# Sequential substitutions in a 79-residue minibinder against an Acetobacter esterase

## Sequences and site

Target, an esterase from Acetobacter (the sequence may be one domain of it): MITNGDIRIPQQLVVLAPELESHVAAFRDAVLNPEDDLGLPSALRWGVAAHIAGWLGDEELAAMYRRVCSVSKDAGFIPEEFPKDLEEILTAYAGKVTNAPRSISRGNIDDLVQAGLNTPQVVALSELIAFVNFECRIRMGLGTMDTMHG

Starting design, a minibinder of 79 residues: MKFRNDELEEEAEEVLRKVDEEDDDDDDDDDSGIFLSALSFFAEIVFNIKVDIVGDDPEAAEMFGDTLKFISKILKEFI

Co-folded model of the target and the binder:
Amino acid sequence: MITNGDIRIPQQLVVLAPELESHVAAFRDAVLNPEDDLGLPSALRWGVAAHIAGWLGDEELAAMYRRVCSVSKDAGFIPEEFPKDLEEILTAYAGKVTNAPRSISRGNIDDLVQAGLNTPQVVALSELIAFVNFECRIRMGLGTMDTMHG
Amino acid sequence: MKFRNDELEEEAEEVLRKVDEEDDDDDDDDDSGIFLSALSFFAEIVFNIKVDIVGDDPEAAEMFGDTLKFISKILKEFI
């Protein structure tokens, strides 16, 4: 079983800032597996995160997030107030934020609201997307430097 | 005070400016530059998405503020 503890920031950053990993891990847990999920189940959050990691080329992280999603007790569950294609809607939004964050407009938010999200859920989703982008950038950037030992 | 979102927006602008200032001072080719560039991107997403969207929803404003505190905390820890 993969836990949040299996996902690490690059060791180079731990040497530079020893407390960084604990802060990053706590924030990851808050956005991907919060105690109060605000009506956005953790499996759905892990699924969106896996898509982002895959798009950014962090295949190891994408596989980890997909595995956590698939073994989650709420895997495949979409609350009844949402359309059955909710994950596609959230993933489309995540793609636009990832590729063109300055292009996000009220129309994009209106699409989420029409799908049933309230304001706290839109913020939760947006913070998740922002964090996973940050996570992938440090992992891919420093992971590339790690492989330069040869 | 009915300008609560204005105060949060000012805090967000200051966090973004501080992250951008630190990113500009470092070489992007080293470990520090990679981290600061990623944090700058994180801060930019948070700022661009939340400033006009949070509105007057107090739960959303608290979540936004907590994320700004996280960004500030890890920047401070790193520098």

The site on the target is mostly helical. Leu13, Leu16, Leu20, Phe27, Val97, Ala130 and Phe134 give it a greasy character, while Glu19, Glu127, Arg102, Arg106 and Arg137 add charge. Ala17, Ile104 and Ser105 lie in loops.

The binder meets this surface with its second and third helices. From helix 2, Phe35, Phe42 and Ile45 pack on the apolar residues, Phe41 lies against target Pro101, Asn133 and Arg137, and Glu44 pairs with target Arg102. From helix 3, Phe70 packs on target His23, Val24 and Phe27, and Phe78 on Leu13 and Leu16.

Structures and effects alike are computed, not measured: each effect comes from comparing how a structure prediction model scores the interfaces. Whether any of these designs binds in reality is unknown. Each mutant is compared with the parent sequence, the best design so far, and its substitutions are carried forward only if it is predicted to be better.

## 1. Mutant N48M

The substitution N48M, on helix 2, is predicted to leave affinity about where it was, so the starting design remains the parent sequence. Asn48 only grazes target Pro101 and Arg102. Met48 turns to target Ile104 and packs there. The apolar side chain probably suits the isoleucine, but one modest contact replaces another, which may be why little changes.

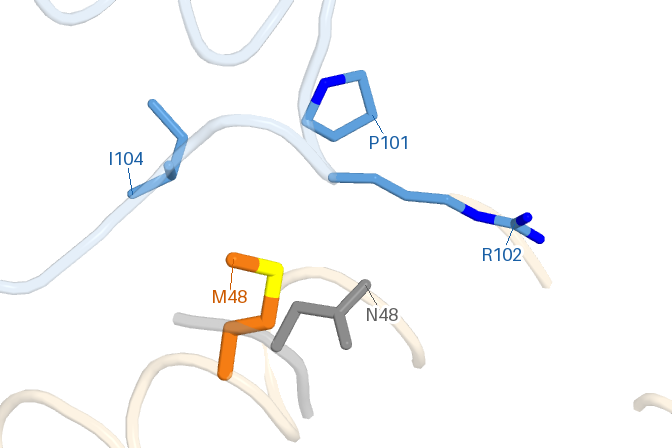
Close-up of N48M with target Pro101, Arg102 and Ile104 (old side chain gray, new one orange, target residues blue). Each close-up shows one of several predicted models, with close polar atoms joined by dashes; the text counts only contacts that most of the models share.

## 2. Mutant D29W, F35I, N48Y, F78V

This mutant combines D29W, F35I and N48Y on helix 2 with F78V on helix 3. Together they are computed to be neutral, and the parent sequence is unchanged. Trp29 merely brushes target Met145, where Asp29 has no steady partner. Ile35 touches Leu16, Leu20, Phe134 and Ile138 of the target more lightly than Phe35 packs on Leu13, Leu20 and Phe134. Tyr48 packs on target Arg102, and Val78 loses the hold of Phe78 on Leu13 and Leu16. The smaller side chains at 35 and 78 presumably cost packing, but the contacts do not show what offsets it.

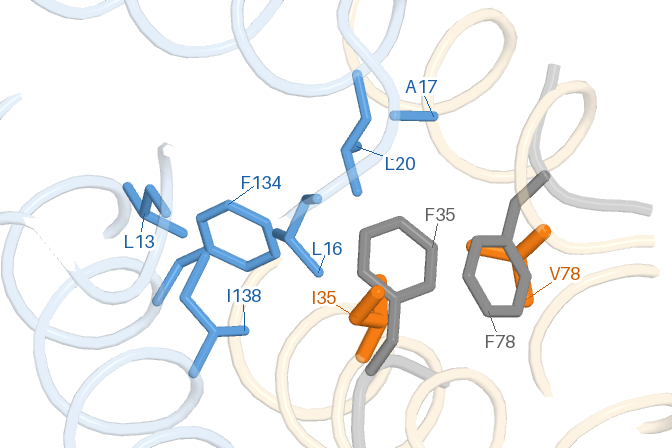
Close-up of F35I and F78V with target Leu13, Leu16, Ala17, Leu20, Phe134 and Ile138.

## 3. Mutant I74A

The single substitution I74A, on helix 3, is predicted to impair binding, and the starting design is kept. Ile74 packs on target Leu20 and Phe134; Ala74 only grazes Leu20 and no longer reaches Phe134. Nearby, Met63 also loses target Leu38 and Ala124, although Asp52 gains Arg106 and Phe64 gains Val123. The likely reason is size: alanine is too small to fill the space isoleucine occupies between these apolar residues.

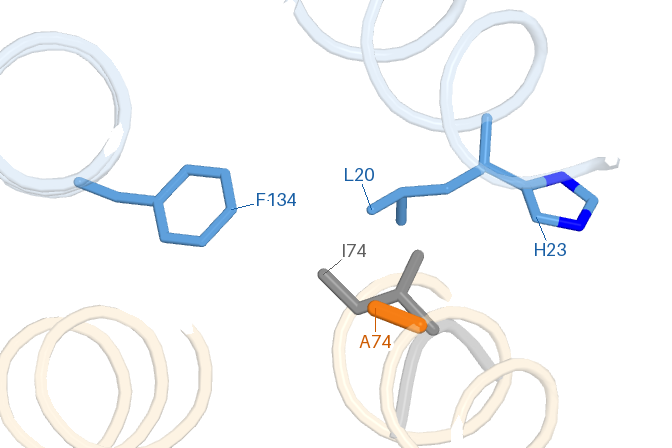
Close-up of I74A with target Leu20, His23 and Phe134.

## 4. Mutant L39F, F42M, E44L, M63V

Here L39F, F42M and E44L on helix 2 are joined by M63V on helix 3. The set is expected to neither enhance nor reduce affinity noticeably, so the parent sequence stands. Phe39 packs on target Phe134, as Leu39 does. Met42 keeps Phe27, Ala130 and Phe134 but drops Phe131. Leu44 gives up the salt bridge of Glu44 with target Arg102 and packs on Pro101 and Arg102 instead. Val63 keeps Val123 and Ala124 while losing Leu38 and Pro120. Apolar packing may compensate for the lost charge pair, though the combination cannot show this.

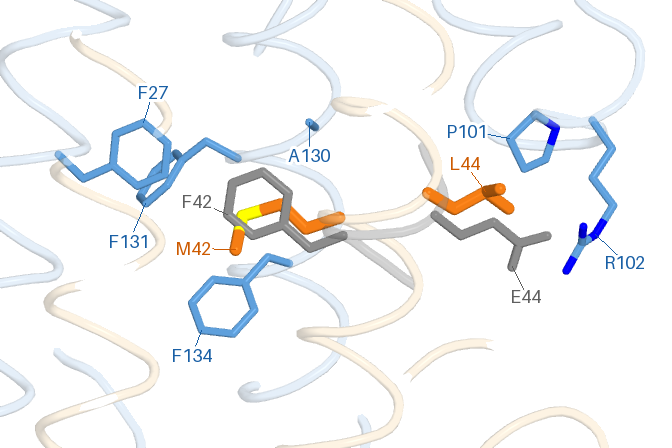
Close-up of F42M and E44L with target Phe27, Pro101, Arg102, Ala130, Phe131 and Phe134.

## 5. Mutant I34V

I34V, on helix 2, is computed to make no real difference, and the starting design is still the parent sequence. Ile34 packs on target Gly141 and Leu142, and Val34 does the same. Both side chains are branched and apolar and differ by little in size, which probably explains the similar result.

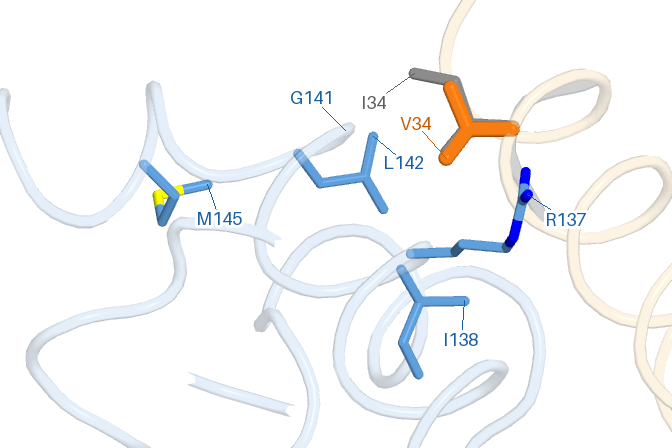
Close-up of I34V with target Arg137, Ile138, Gly141, Leu142 and Met145.

## 6. Mutant A38D, L39I, D52N, E77P

The substitutions A38D, L39I and D52N on helix 2 and E77P on helix 3 are together predicted to impair binding severely, and none is carried forward. In the parent sequence, Ala38 packs on target Phe134 and Arg137, Leu39 on Phe134, and Glu77 on Glu19 despite their like charges; Asp52 just touches Arg106. For the mutant, the model settles on no trustworthy placement, so the new contacts cannot be read. A proline within helix 3 and a charge beside Phe134 are both plausible causes, but neither is isolated.

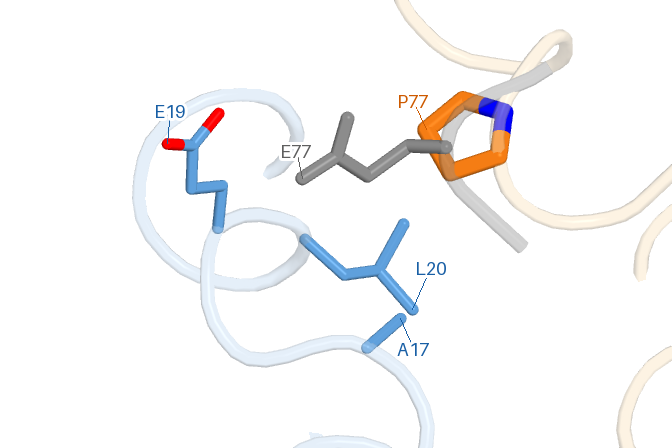
Close-up of E77P, the variant laid onto the earlier design's pose, with target Ala17, Glu19 and Leu20.

## 7. Mutant I49S, M63I, T67R, F70N

This mutant carries I49S on helix 2 and M63I, T67R and F70N on helix 3. It is computed to be strongly unfavorable, leaving the starting design as the parent sequence. Ile49 normally packs on target Ser126, Met63 on Leu38, Pro120, Val123 and Ala124, and Phe70 on His23, Val24 and Phe27, while Thr67 packs on Phe27 and hydrogen-bonds to Glu127. Again the model gives no reliable docked arrangement. Replacing apolar side chains with polar ones at 49 and 70 likely weakens the greasy core of the interface, though the shares of the four cannot be separated.

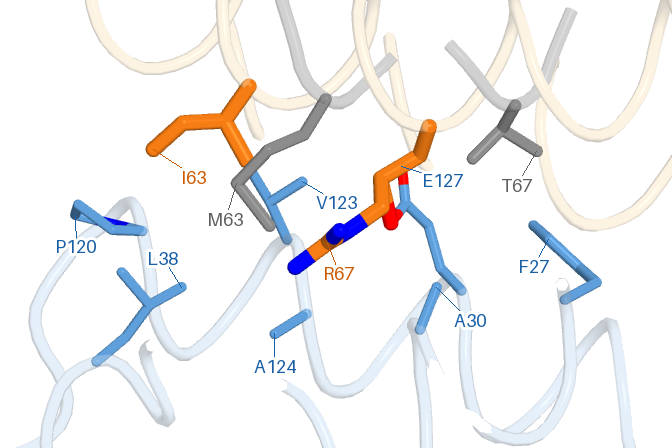
Close-up of M63I and T67R with target Phe27, Ala30, Leu38, Pro120, Val123, Ala124 and Glu127.

## 8. Mutant D52L

D52L, a single substitution on helix 2, is predicted to improve binding, and the mutant becomes the new parent sequence. Asp52 barely meets target Arg106, whereas Leu52 packs on the loop residues Ile104 and Ser105. Around it, Ile49 also reaches Ile104 and Asp56 forms a salt bridge with Arg106. Some contacts are lost: Ile53 with Ile109, Asp57 with Thr119 and Glu59 with Pro120. The gain plausibly reflects an apolar side chain meeting an apolar isoleucine.

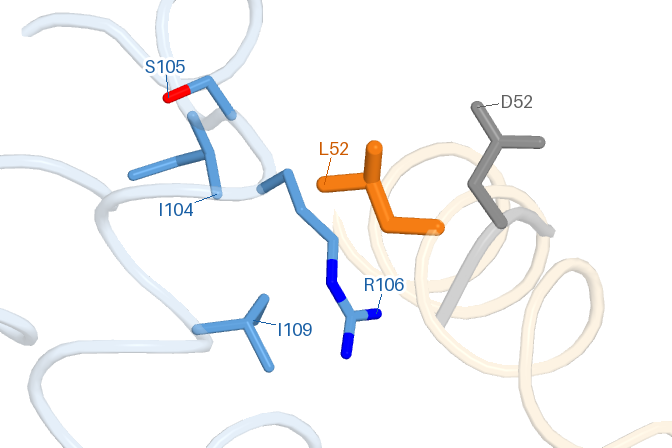
Close-up of D52L with target Ile104, Ser105, Arg106 and Ile109.

## 9. Mutant D31Q, E44F, I49Q, F78N

Built on the D52L parent sequence, this mutant adds D31Q, E44F and I49Q on helix 2 and F78N on helix 3. The set is expected to reduce affinity greatly and is dropped. Gln31 exchanges target Gln12 and Leu142 for Leu16 and Met145. Phe44 packs on Pro101 and Arg102 but lacks the salt bridge of Glu44. Gln49 hydrogen-bonds to Tyr93 and Ser126 yet loses Ile104, and Asn78 finds no steady partner where Phe78 packs on Leu16. Asp56 also loses its salt bridge with Arg106. Polar side chains in apolar surroundings are a probable cause, with new hydrogen bonds not making up the loss.

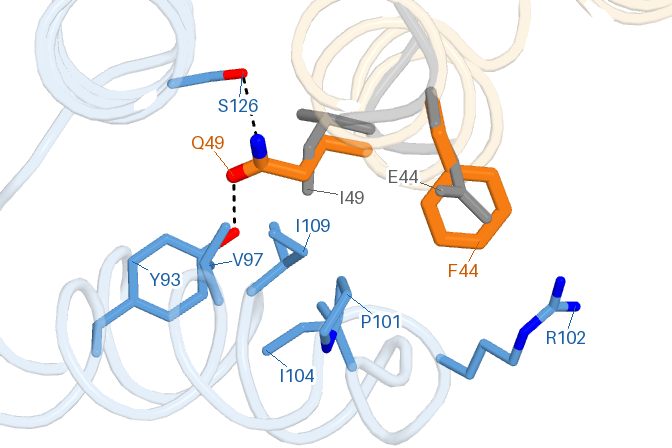
Close-up of I49Q and E44F with target Tyr93, Val97, Pro101, Arg102, Ile104, Ile109 and Ser126.

## 10. Mutant D31L, F41Y, F70Y, E77Y

D31L and F41Y on helix 2 and F70Y and E77Y on helix 3 are jointly predicted to impair binding, so the D52L design remains the parent sequence. Leu31 loses Gln12 and only skims Leu13, Ala17, Leu142 and Met145 of the target. Tyr41 hydrogen-bonds to the backbone of Thr98 but no longer packs on Pro101. Tyr70 keeps Phe27 while trading His23 and Val24 for Ala26 and Ala30. Tyr77 replaces Glu77, which sits near the like-charged Glu19, and packs on Ala17 and Leu20. The added hydroxyl groups at 41 and 70 may fit poorly among apolar neighbors.

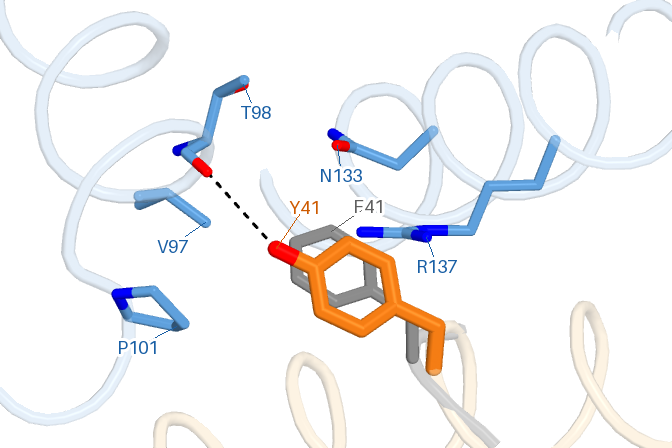
Close-up of F41Y with target Val97, Thr98, Pro101, Asn133 and Arg137.

## 11. Mutant A38L, D56Q, T67S, F78L

The next mutant contains A38L and D56Q on helix 2 and T67S and F78L on helix 3. It is computed to be unfavorable, and the parent sequence does not change. Leu38 keeps target Phe134 and Arg137 and adds Ile138. Gln56 still packs on Arg106 but cannot form the salt bridge of Asp56. Ser67 retains the packing on Phe27 and the hydrogen bond to Glu127, and Leu78 swaps Leu16 for Leu20. Loss of the charge pair at Arg106 is one likely contributor, but it is not isolated.

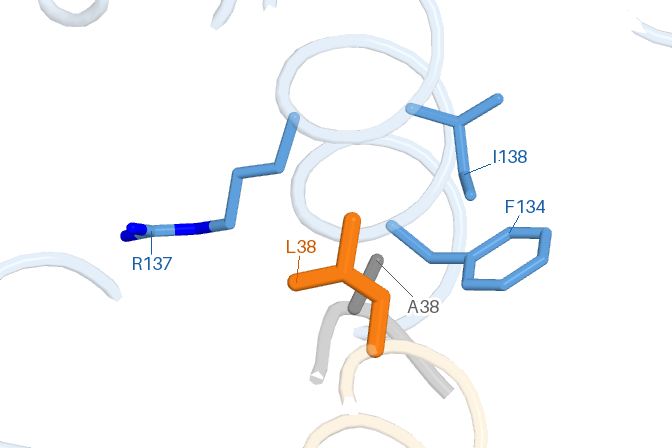
Close-up of A38L with target Phe134, Arg137 and Ile138.

## 12. Mutant F42M, M63L, T67S, E77L

F42M on helix 2 is combined with M63L, T67S and E77L on helix 3. Together they are predicted to improve binding, and this mutant replaces the D52L design as the parent sequence. Met42 holds the same target residues as Phe42: Phe27, Ala130, Phe131 and Phe134. Leu63 likewise keeps Thr119, Pro120 and Val123, and Ser67 keeps Phe27 and Glu127. Leu77 still packs on Ala17 and Glu19, and adds Leu20. Phe70 gains Phe131 and Phe134. Removing the negative charge of Glu77 beside target Glu19 may help, but no single substitution can be credited.

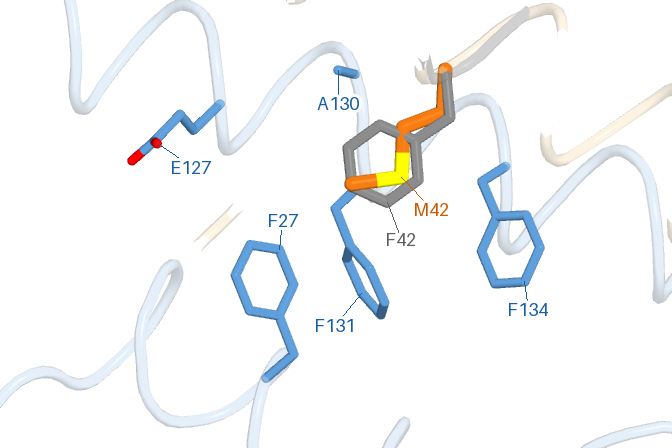
Close-up of F42M with target Phe27, Glu127, Ala130, Phe131 and Phe134.

## 13. Mutant D28E, F35Y, A38E, L39K

Four helix 2 substitutions, D28E, F35Y, A38E and L39K, are tested on the new parent sequence. They are expected to reduce affinity sharply and are not kept. The whole binder shifts on the target. Tyr35 and Lys39 have no steady partner, whereas Phe35 packs on Leu13, Leu20 and Phe134, and Leu39 on Phe134. Glu38 forms a salt bridge with target Arg137 but loses Phe134; residue 28 makes no steady contact in either form. Charge and polarity introduced next to Phe134 probably outweigh the new ion pair.

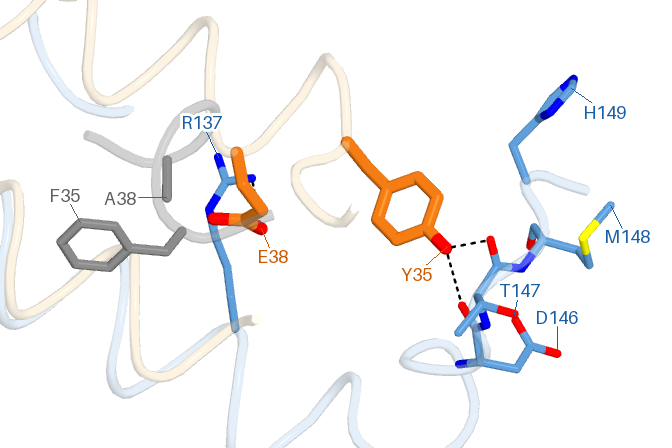
Close-up of F35Y and A38E, the old binder laid onto the new pose, with target Arg137, Asp146, Thr147, Met148 and His149.

## 14. Mutant F41R, E44Q, I49N, L63N

F41R, E44Q and I49N on helix 2 and L63N on helix 3 are together computed to be highly unfavorable, so the parent sequence remains that of mutant 12. Arg41 sits near the like-charged target Arg137 and loses Pro101 and Asn133. Gln44 only grazes Pro101 and Arg102, without the salt bridge. Asn49 hydrogen-bonds to Tyr93 and Ser126 but gives up Ile104, and Asn63 keeps Val123 alone, losing Thr119 and Pro120. Exchanging apolar side chains for polar or charged ones is the likely common fault.

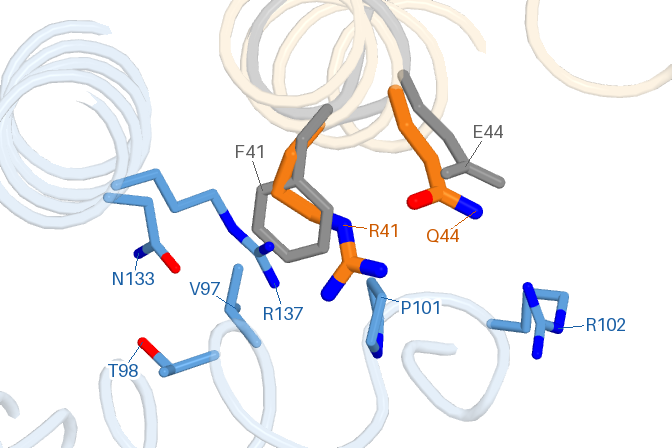
Close-up of F41R and E44Q with target Val97, Thr98, Pro101, Arg102, Asn133 and Arg137.

## 15. Mutant F41E, E44R, L52A, F70Y

F41E, E44R and L52A on helix 2, with F70Y on helix 3, are predicted to impair binding by a large margin, and the parent sequence is retained. Glu41 packs on the oppositely charged Arg137 of the target but loses Pro101 and Asn133. Arg44 finds no steady partner near Arg102. Ala52 keeps Ser105 but not Ile104, though its backbone hydrogen-bonds to Arg106. Tyr70 holds Phe27, with Ala26 and Ala30 in place of His23, Val24, Phe131 and Phe134. At 44, placing a positive charge near Arg102 is probably unhelpful.

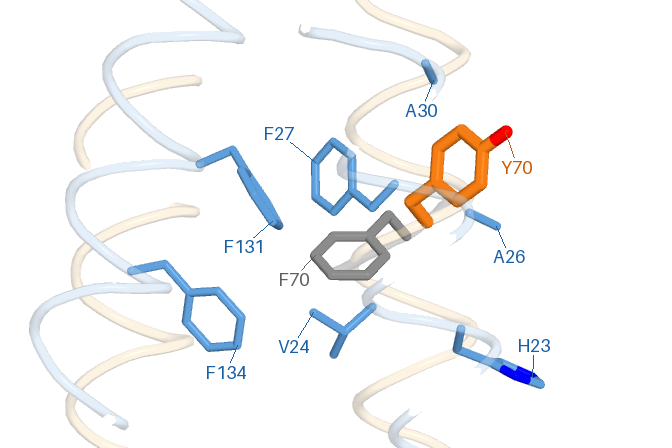
Close-up of F70Y with target His23, Val24, Ala26, Phe27, Ala30, Phe131 and Phe134.

## 16. Mutant F41K, L52Y, F64L, F70W

This mutant pairs F41K and L52Y on helix 2 with F64L and F70W on helix 3. It is computed to be much less favorable than the parent sequence, which stays in place. Lys41 hydrogen-bonds to the backbone of target Thr98 but lies near the like-charged Arg137. Tyr52 trades packing on Ile104 for a hydrogen bond to its backbone, and also meets Ser105, Arg106 and Ile109. Leu64 still packs on Val123. Trp70 keeps most of the contacts of Phe70 but loses Phe131, and the salt bridge between Asp56 and Arg106 disappears. The positive charge at 41 is a plausible part of the cause.

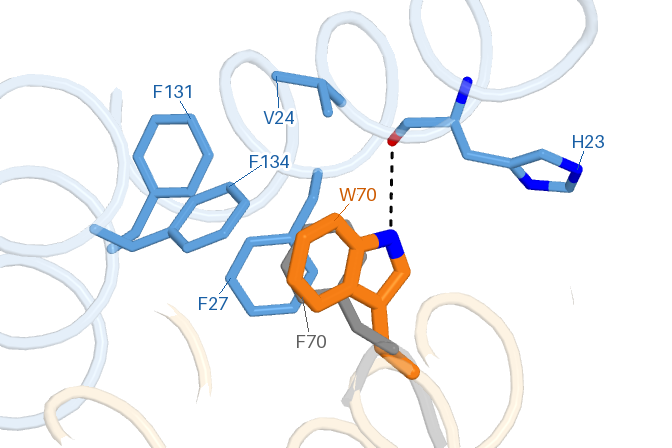
Close-up of F70W with target His23, Val24, Phe27, Phe131 and Phe134.

## 17. Mutant D31P

D31P, alone and near the start of helix 2, is expected to have no appreciable effect on affinity, so the parent sequence is again unchanged. Asp31 packs on target Gln12 and Leu142; Pro31 keeps both and adds Leu16. Proline is often tolerated near the start of a helix, which may be why the exchange costs nothing here.

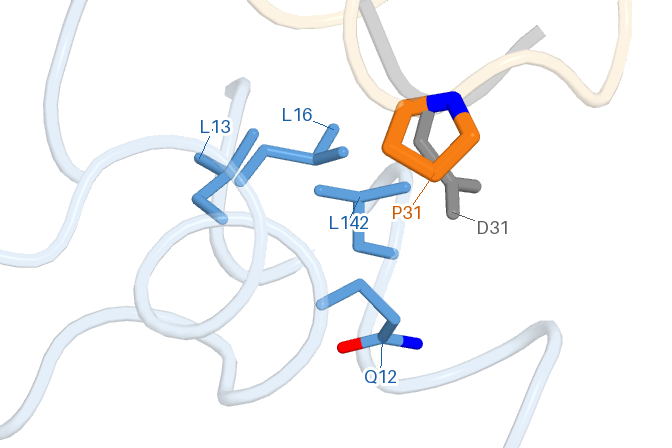
Close-up of D31P with target Gln12, Leu13, Leu16 and Leu142.

## 18. Mutant D28N, D57E, F70L, F78K

D28N on helix 2, D57E in the following loop, and F70L and F78K on helix 3 are jointly predicted to impair binding, and none is adopted. Glu57 gains a hydrogen bond to target Thr119, which Asp57 barely touches, while residue 28 remains without a steady contact. Leu70 keeps His23 and Phe27 but loses Val24, Phe131 and Phe134. Lys78 has no steady partner, whereas Phe78 packs on Leu13, Leu16, Ala17 and Leu20. The smaller side chain at 70 and the charged one at 78 both plausibly weaken the apolar packing.

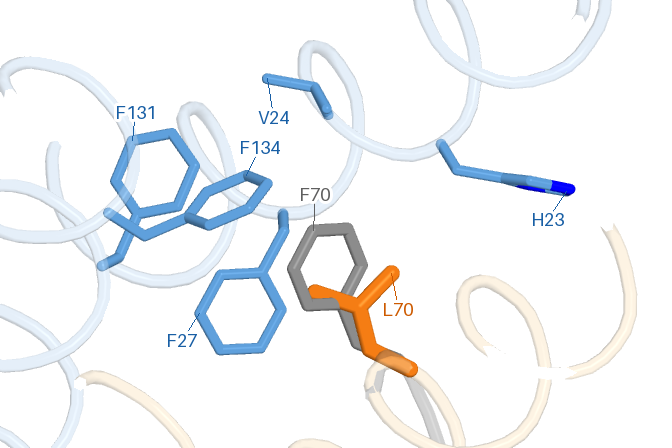
Close-up of F70L with target His23, Val24, Phe27, Phe131 and Phe134.

## Final design and what this target wants

The best design overall is mutant 12, which carries D52L together with F42M, M63L, T67S and E77L. It is predicted to bind far better than the starting design.

Final design: MKFRNDELEEEAEEVLRKVDEEDDDDDDDDDSGIFLSALSFMAEIVFNIKVLIVGDDPEAAELFGDSLKFISKILKLFI

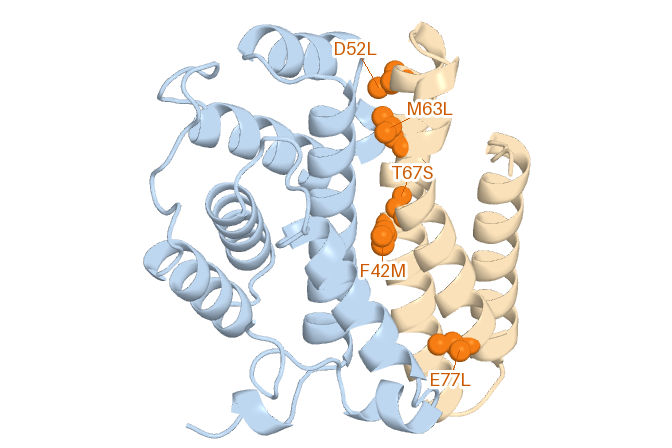
The whole final complex, target pale blue and binder pale orange, with the side chains that differ from the starting design shown as orange spheres.

The predictions favor a binder that keeps two helices of mainly apolar side chains against this site. The clearest evidence comes from single substitutions: leucine at 52, against target Ile104 and Ser105, is favored over aspartate, and isoleucine at 74, against Leu20 and Phe134, over alanine. Valine at 34, methionine at 48 and proline at 31 appear to be tolerated.

Other lessons come from combinations and are less certain. Phenylalanine is the favored residue at 70, since every mutant that replaces it is predicted to be worse, even with tyrosine or tryptophan. The same holds at 41, where tyrosine, lysine, arginine and glutamate all appear in weaker mutants. Position 49 seems to want an apolar side chain, as serine, asparagine and glutamine occur only in much weaker ones. At 35 and 78, apolar residues look safer than polar or charged ones, and at 38 a small alanine is preferable to an acid. Methionine at 42 and leucine at 63 and 77 belong to the best design, but their separate contributions are unknown.

Charge appears useful mainly at the edge: Asp56 faces Arg106, and Glu44 faces Arg102, although leucine at 44 is tolerated in one combination. The predictions advise against polar or charged side chains beside Phe134 and its apolar neighbors, and against counting on a new hydrogen bond or salt bridge to repay lost packing.